Interviewer: Which surface does this 78-residue minibinder cover on the salivary secreted peptide of Bombyx mori?

The target is: MKLILFVLAVTAVVSANEEANVKSSRRSELNLGFISFQDRLLLRRYVTRTSSSTSWSYFFWHQEPFGTRITAIRARESGISQSPTVRVFSGGVGFNTVNIEFRNAPGRGYRYQLEIWGR

The starting binder is: EEEADFSGFSKKQVKAPKAMMRVGKKSGKVFQGTMLAKADDEDAEPEIDLELEGASPEEIAKLKQEFKEEMEKLEAEQ

The two are predicted to dock like this:
């Protein structure tokens, strides 16, 4: 499953549109930093939560060895949008580690494709 | 008071938790952890799941405690 999403990473293009999405993506998506051909995919994972009557904060930590720097982070909702929120809680672009918070809306869940790029 | 995300340049530098930096220094490998907390229920105990190669149960327990403390500090600063 995880390797099938590799094609999406290859089609990523550095553009002004990605910068604009970074400014507005703090609500339901993450679109941080830029992906260059020198970068490699460090992680691609679905992050899912079935619907729940209450809202939960789900924190996901990813840490690379020292020497690796995160250059881009993408969290895109797949499937039907359920109005979740996602944000970088700590770390992120420029660091070797990131803590990402996912939160479901009450009565709903989410399905995100999370990508972390770096070199 | 201000959102950290208004421009392409964040004014707020988000620091990595100390526990995460310590683990990275020690393991030299990719590390992943998760924590689940109920957004509106302070009585709910968070679930912490850490994945670290070669770590002893005692090391994992220490990391979980440090993790919880760091998260509480960061949330309080919200």
């Amino acid at each position: 499953m995880k390797l099938i999403l590799f094609v999406l990473a290859v089609t990523a293009v550095v553009s002004a549109n990605e910068e604009a999405n970074v400014k507005s993506s703090r609500r339901s998506e993450l679109n941080l930093g830029f992906i260059s051909f020198q970068d490699r995919l460090l992680l691609r994972r679905y992050v899912t939560r079935t619907s729940s009557s209450t809202s939960w904060s789900y924190f996901f930590w990813h840490q690379e060895p020292f020497g690796t720097r995160i250059t881009a982070i993408r969290a895109r909702e797949s499937g039907i949008s359920q109005s979740p929120t996602v944000r970088v809680f700590s770390g992120g672009v420029g660091f070797n580690t990131v803590n990402i918070e996912f939160r479901n809306a009450p009565g709903r869940g989410y399905r995100y494709q999370l990508e972390i790029w770096g070199r | 008071e201000e959102e950290a995300d208004f421009s392409g340049f964040s004014k707020k530098q988000v620091k990595a938790p100390k526990a995460m930096m310590r683990v990275g220094k020690k393991s030299g490998k990719v590390f992943q952890g998760t924590m689940l907390a109920k957004a509106d229920d302070e009585d709910a105990e968070p679930e912490i799941d850490l994945e670290l190669e070669g770590a002893s149960p005692e090391e994992i327990a220490k990391l979980k405690q440090e993790f919880k403390e760091e998260m509480e500090k960061l949330e309080a600063e919200q």

Designer: The site is a stretch of beta strands and adjoining loops, mixing aromatic, polar and charged side chains. All structures and binding changes here are computed, with no measurement to confirm them.

Interviewer: If we swap in P57D, does the binder hold on any differently?

Designer: Binder Pro57, in helix 2, has no assignable contacts because the starting design cannot be placed reliably on the target. The predicted hold is about the same. Placement stays uncertain with aspartate, and the parent sequence stands.

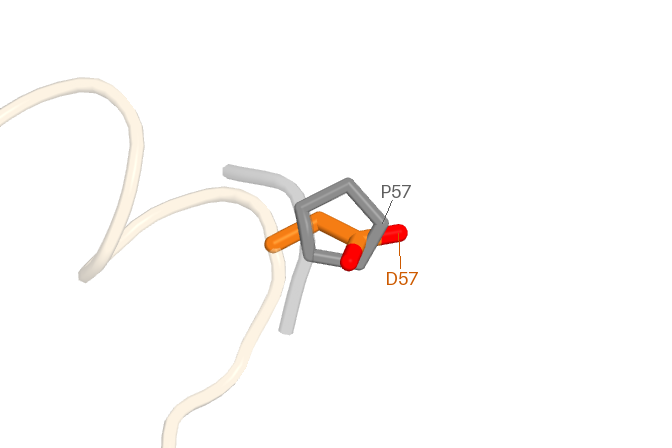
P57D, old side chain gray and new orange, with the old binder overlaid on the new pose and no target residue (blue in other close-ups) near enough to draw. These views use one predicted model apiece and draw its polar contacts as dashes; some don't hold up in repeat predictions, and the text doesn't count them.

Interviewer: Say whether A37H raises binding.

Designer: Binder Ala37, in strand 1, likewise has no defined partner. Predicted binding does rise, and this mutant becomes the parent sequence. His37 forms a backbone hydrogen bond with the backbone of target Ser57, suggesting strand pairing. Alanine could make that bond too, so histidine's advantage is unclear.

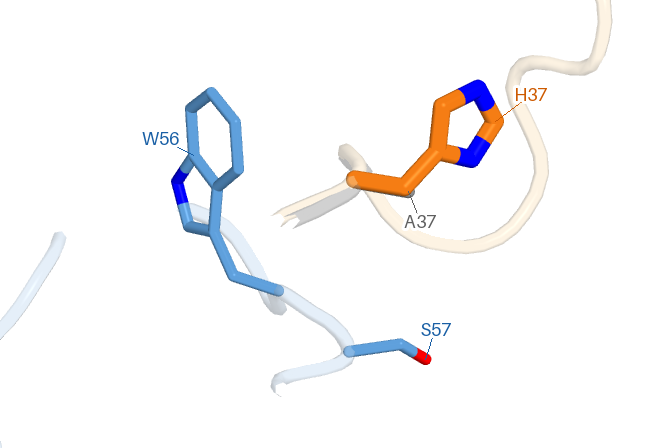
A37H with target Trp56 and Ser57.

Interviewer: True or false: the S7I mutant binds less tightly than the parent sequence.

Designer: Binder Ser7 is a loop residue without a consistent contact at this stage. False; predicted binding is roughly equal, so serine stays. The binder shifts, and isoleucine only grazes target Arg87, probably burying too little to matter.

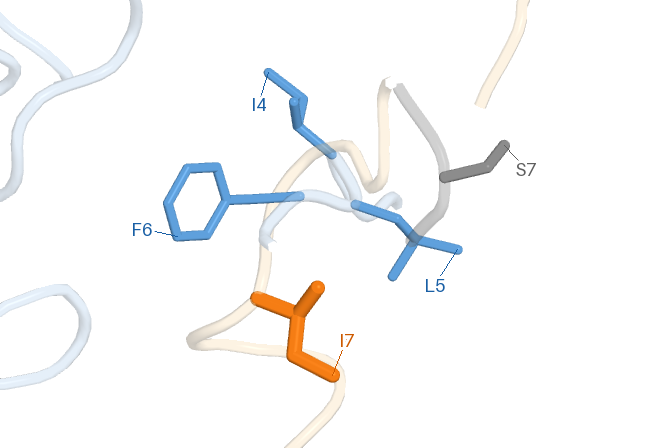
S7I with target Ile4, Leu5 and Phe6, the old binder overlaid on the new pose.

Interviewer: Would T34I make binding weaker or stronger?

Designer: Binder Thr34, in strand 1, rests against target Tyr58. Weaker, the prediction says, and the mutant has no reliable placement. Both residues suit strands, so threonine's smaller size or hydroxyl may be what counts.

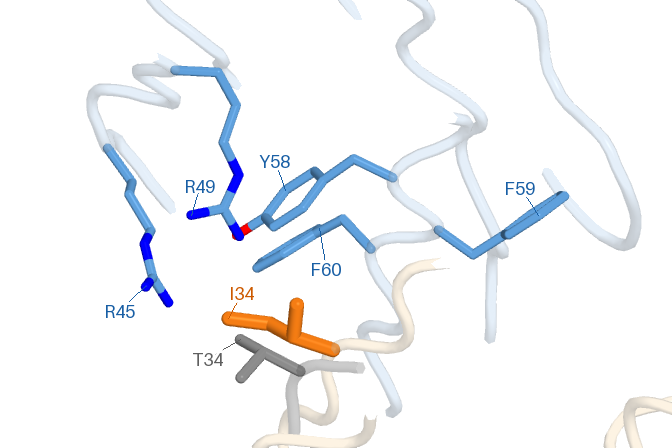
T34I with target Arg45, Arg49, Tyr58, Phe59 and Phe60.

Interviewer: Is the K38P mutant predicted to be the better binder?

Designer: Binder Lys38, in strand 1, lies against target Thr54 and Trp56. No, it is predicted comparable, and lysine stays. In a shifted pose proline keeps only the Trp56 contact, its ring perhaps standing in for lysine's hydrocarbon stem.

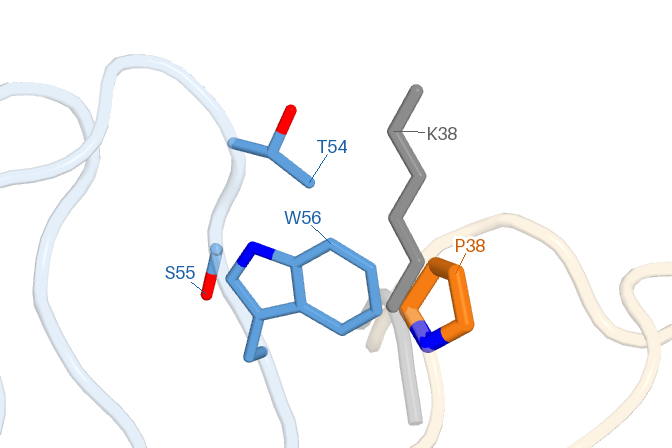
K38P with target Thr54, Ser55 and Trp56, the old binder overlaid on the new pose.

Interviewer: With A37H in place, does P57D reduce affinity?

Designer: Binder Pro57 has no lasting contact with the target. No, predicted affinity is about level, so proline remains. The pose moves, but aspartate finds no partner either.

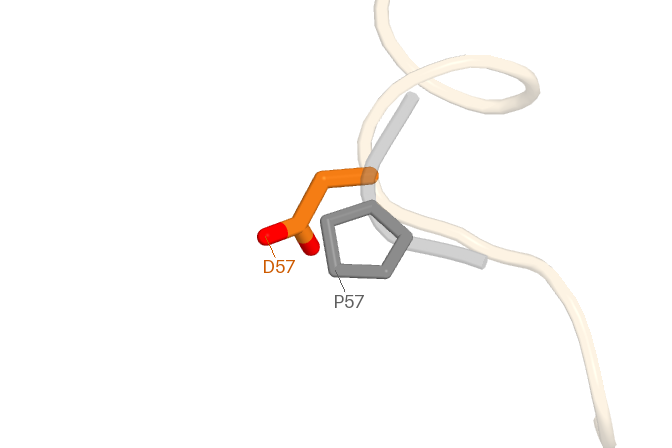
P57D, the old binder overlaid on the new pose, with no target residue close enough to draw.

Interviewer: If we swap in P17A, does the hold change?

Designer: Binder Pro17, in helix 1, sits against target Trp61. Yes, the predicted hold is far better, and the parent sequence becomes A37H/P17A. Ala17 still meets Trp61, while binder Phe67 leaves it as the pose shifts. Binder Asp5 gains a salt bridge with target Arg87 and a backbone hydrogen bond with target Phe89, which binder Phe6 now contacts too. Removing proline may regularize the helix and let the preceding loop settle onto the target.

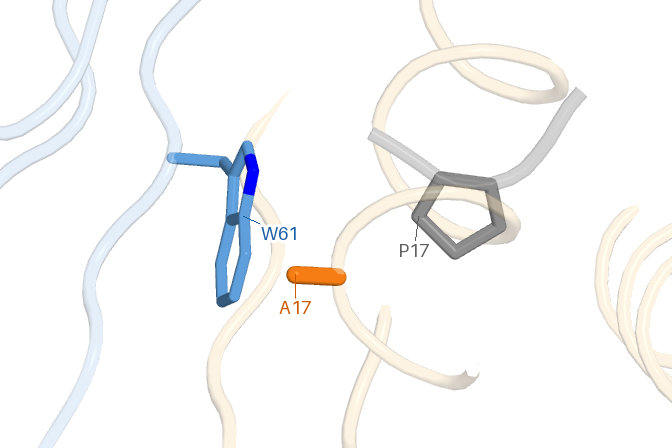
P17A with target Trp61, the old binder overlaid on the new pose.

Interviewer: Say whether K38L raises binding.

Designer: Binder Lys38 still touches target Thr54 and Trp56. It doesn't; predicted binding falls sharply. Leucine merely brushes target Ser55, Trp56 and Ser57. Binder Phe9 and Ala17 gain contacts with target Glu101 and Phe89 respectively, but binder Lys25, Ser27 and Lys29 lose their hydrogen bonds to target Gln63. Since proline is tolerated in the earlier parent sequence, altered seating seems a likelier cause than lost charge alone.

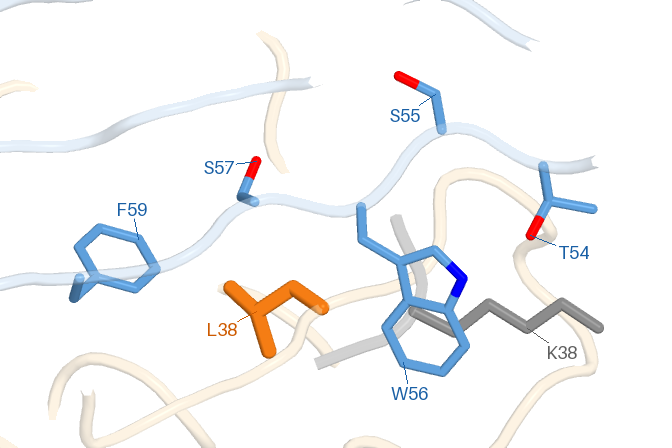
K38L with target Thr54, Ser55, Trp56, Ser57 and Phe59.

Interviewer: True or false: F31Y loosens binding.

Designer: Binder Phe31, in strand 1, leans on target Gln63 and pairs with its backbone. True, binding is predicted to loosen. Tyrosine keeps both interactions and also reaches target Trp61, so the contacts don't explain the loss.

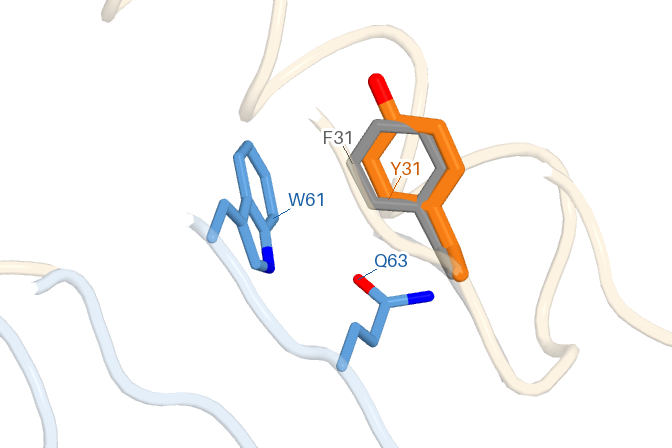
F31Y with target Trp61 and Gln63.

Interviewer: Would the A39K mutant bind more weakly or more strongly?

Designer: Binder Ala39, in the loop after strand 1, nestles against target Ser55 and bonds to its backbone. More weakly, by prediction. Lysine preserves this but also meets target Arg103, where the two positive charges probably repel.

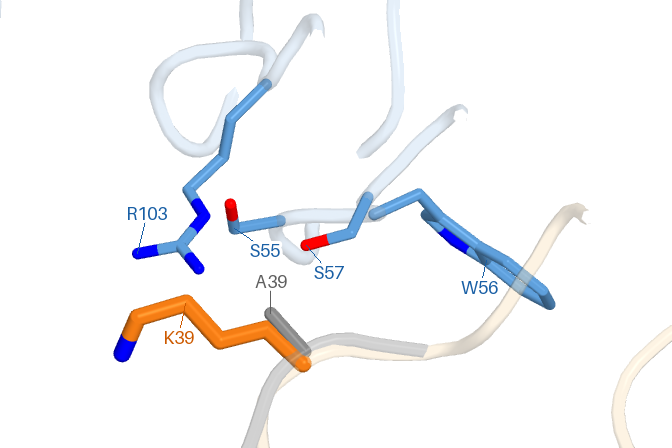
A39K with target Ser55, Trp56, Ser57 and Arg103.

Interviewer: Is E2K predicted to give a better binder?

Designer: Binder Glu2, in the opening loop, has no regular target partner. No, the mutant is predicted comparable, and glutamate stays. Lysine has no partner either, which may be why reversing the charge matters little.

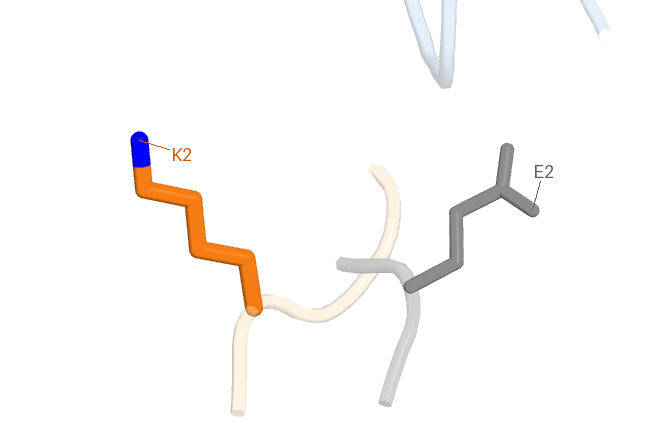
E2K, the old binder overlaid on the new pose, with no target residue close enough to draw.

Interviewer: Does I48W reduce affinity?

Designer: Binder Ile48, in strand 2, makes no persistent target contact. No, predicted affinity rises greatly, and the substitution joins the parent sequence. Tryptophan makes no persistent contact either, so the interface offers no explanation. Its large ring might stabilize the binder's own fold.

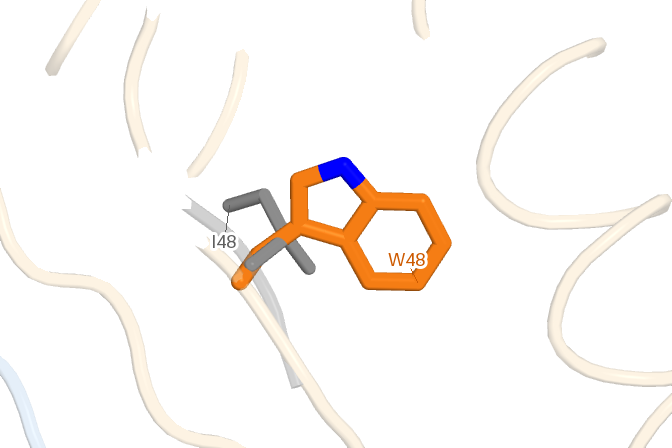
I48W, with no target residue close enough to draw.

Interviewer: If we swap in S27K, does the binder hold on differently?

Designer: Binder Ser27, in helix 1, hydrogen-bonds to target Gln63. Yes, it is predicted to lose much of its hold. Lysine fails to engage the target, and the backbone bond from binder Lys25 to Gln63 disappears too. A short hydroxyl side chain seems to fit this polar network where a long, charged one cannot.

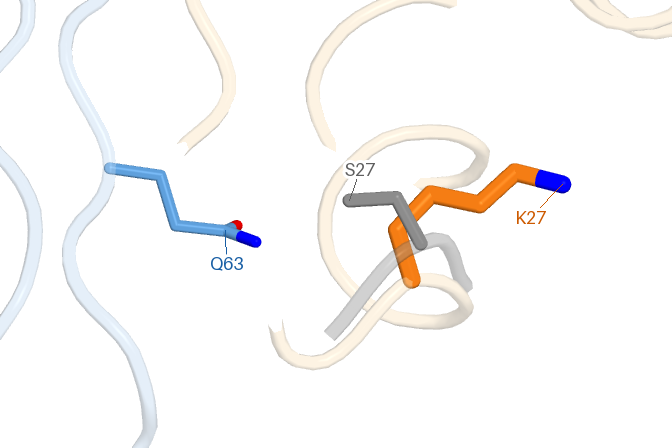
S27K with target Gln63.

Interviewer: Say whether H37Y raises binding.

Designer: Binder His37 pairs with the backbone of target Ser57. It doesn't; computed binding is far lower. Tyrosine keeps that bond and adds packing against target Phe59, while binder Phe31 reaches target Trp61. However, binder Asp5 loses its salt bridge and hydrogen bond to target Arg87 and its bond to target Phe89. The larger ring may displace the opening loop.

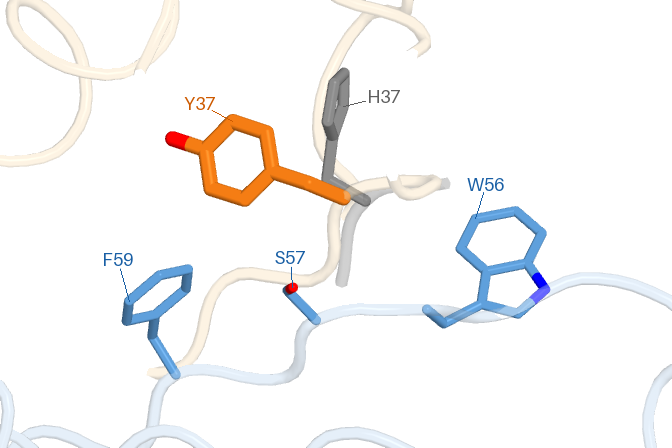
H37Y with target Trp56, Ser57 and Phe59.

Interviewer: True or false: the M21D mutant binds less tightly.

Designer: Binder Met21, in helix 1, lightly skims target Trp61, Ser90 and Asn99. True, and the predicted loss is large. The new aspartate and binder Phe31 both contact Trp61, but binder Asp5 again loses its links to target Arg87 and Phe89. Aspartate favors helices less than methionine does, and its charge may be costly to bury beside an aromatic ring.

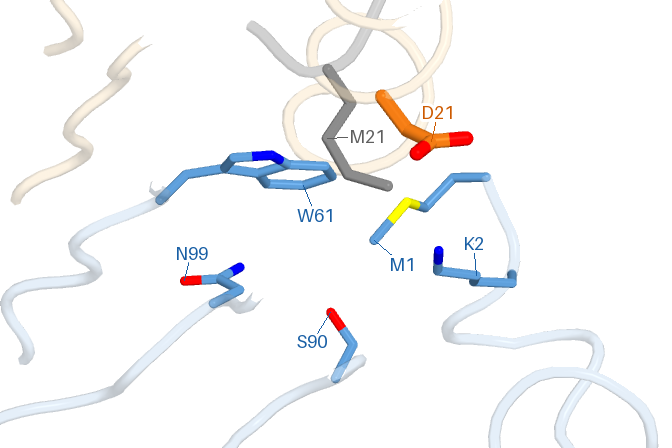
M21D with target Met1, Lys2, Trp61, Ser90 and Asn99.

Interviewer: Would F9Y make binding weaker or stronger?

Designer: Binder Phe9, in the opening loop, lies against target Phe59 and Phe89. Much weaker, according to the prediction. Tyrosine keeps both contacts and hydrogen-bonds to target Glu101, and binder Ala17 reaches Phe89. Yet binder Asp5 and Ser7 lose their backbone bonds to target Arg87, and Asp5 its bond to Phe89. Accommodating the hydroxyl may pull the loop out of position.

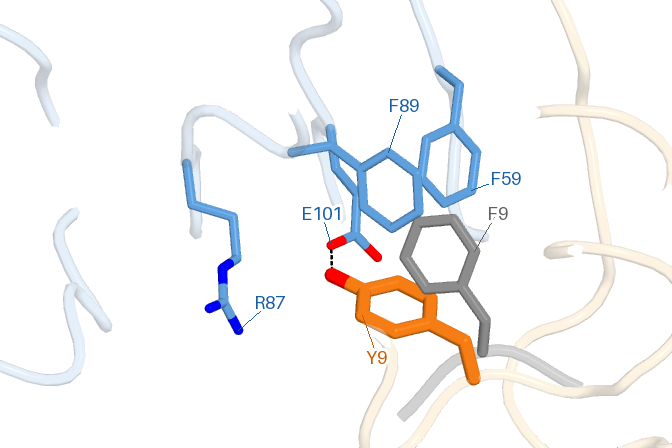
F9Y with target Phe59, Arg87, Phe89 and Glu101.

Interviewer: Which design comes out best overall?

Designer: A37H/P17A/I48W, predicted to bind far better than the start, with a confidently modelled interface.

Its sequence is: EEEADFSGFSKKQVKAAKAMMRVGKKSGKVFQGTMLHKADDEDAEPEWDLELEGASPEEIAKLKQEFKEEMEKLEAEQ

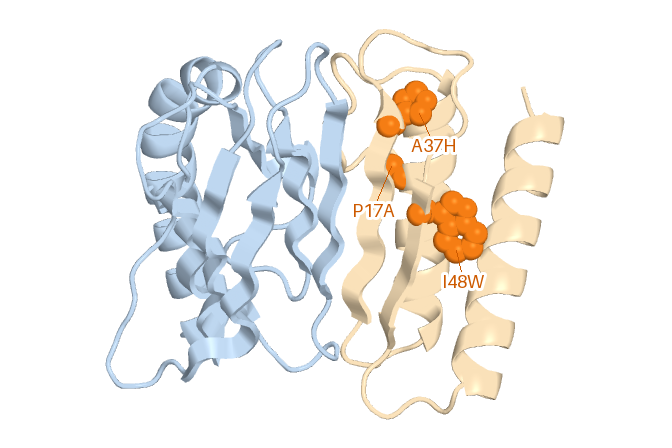
The final complex, target pale blue and binder pale orange, with the A37H/P17A/I48W side chains as orange spheres.

Interviewer: What does this target want from a binder?

Designer: The predictions favor backbone pairing, with binder Phe31, Gly33, Met35, His37 and Ala39 running along target Gln63, Trp61, Phe59, Ser57 and Ser55. Nonpolar side chains cover the target's aromatic rings: binder Phe6 and Phe9 on Phe89, Ala17 and Met20 on Trp61, and Leu36 on Trp56 and Tyr58. Polar anchors complete the interface, with binder Ser27 at target Gln63 and the acidic binder residues Asp5 and Glu51 at target Arg87 and Arg45.

Within the binder, the predictions prefer helix-friendly alanine at 17, histidine at 37 and tryptophan at 48, although that tryptophan has no stable target contact. They disfavor tyrosine at 9, 31 and 37, aspartate at 21, lysine at 27 and 39, isoleucine at 34 and leucine at 38. They also warn against gaining a contact at the expense of the hydrogen bonds to target Gln63, Arg87 and Phe89.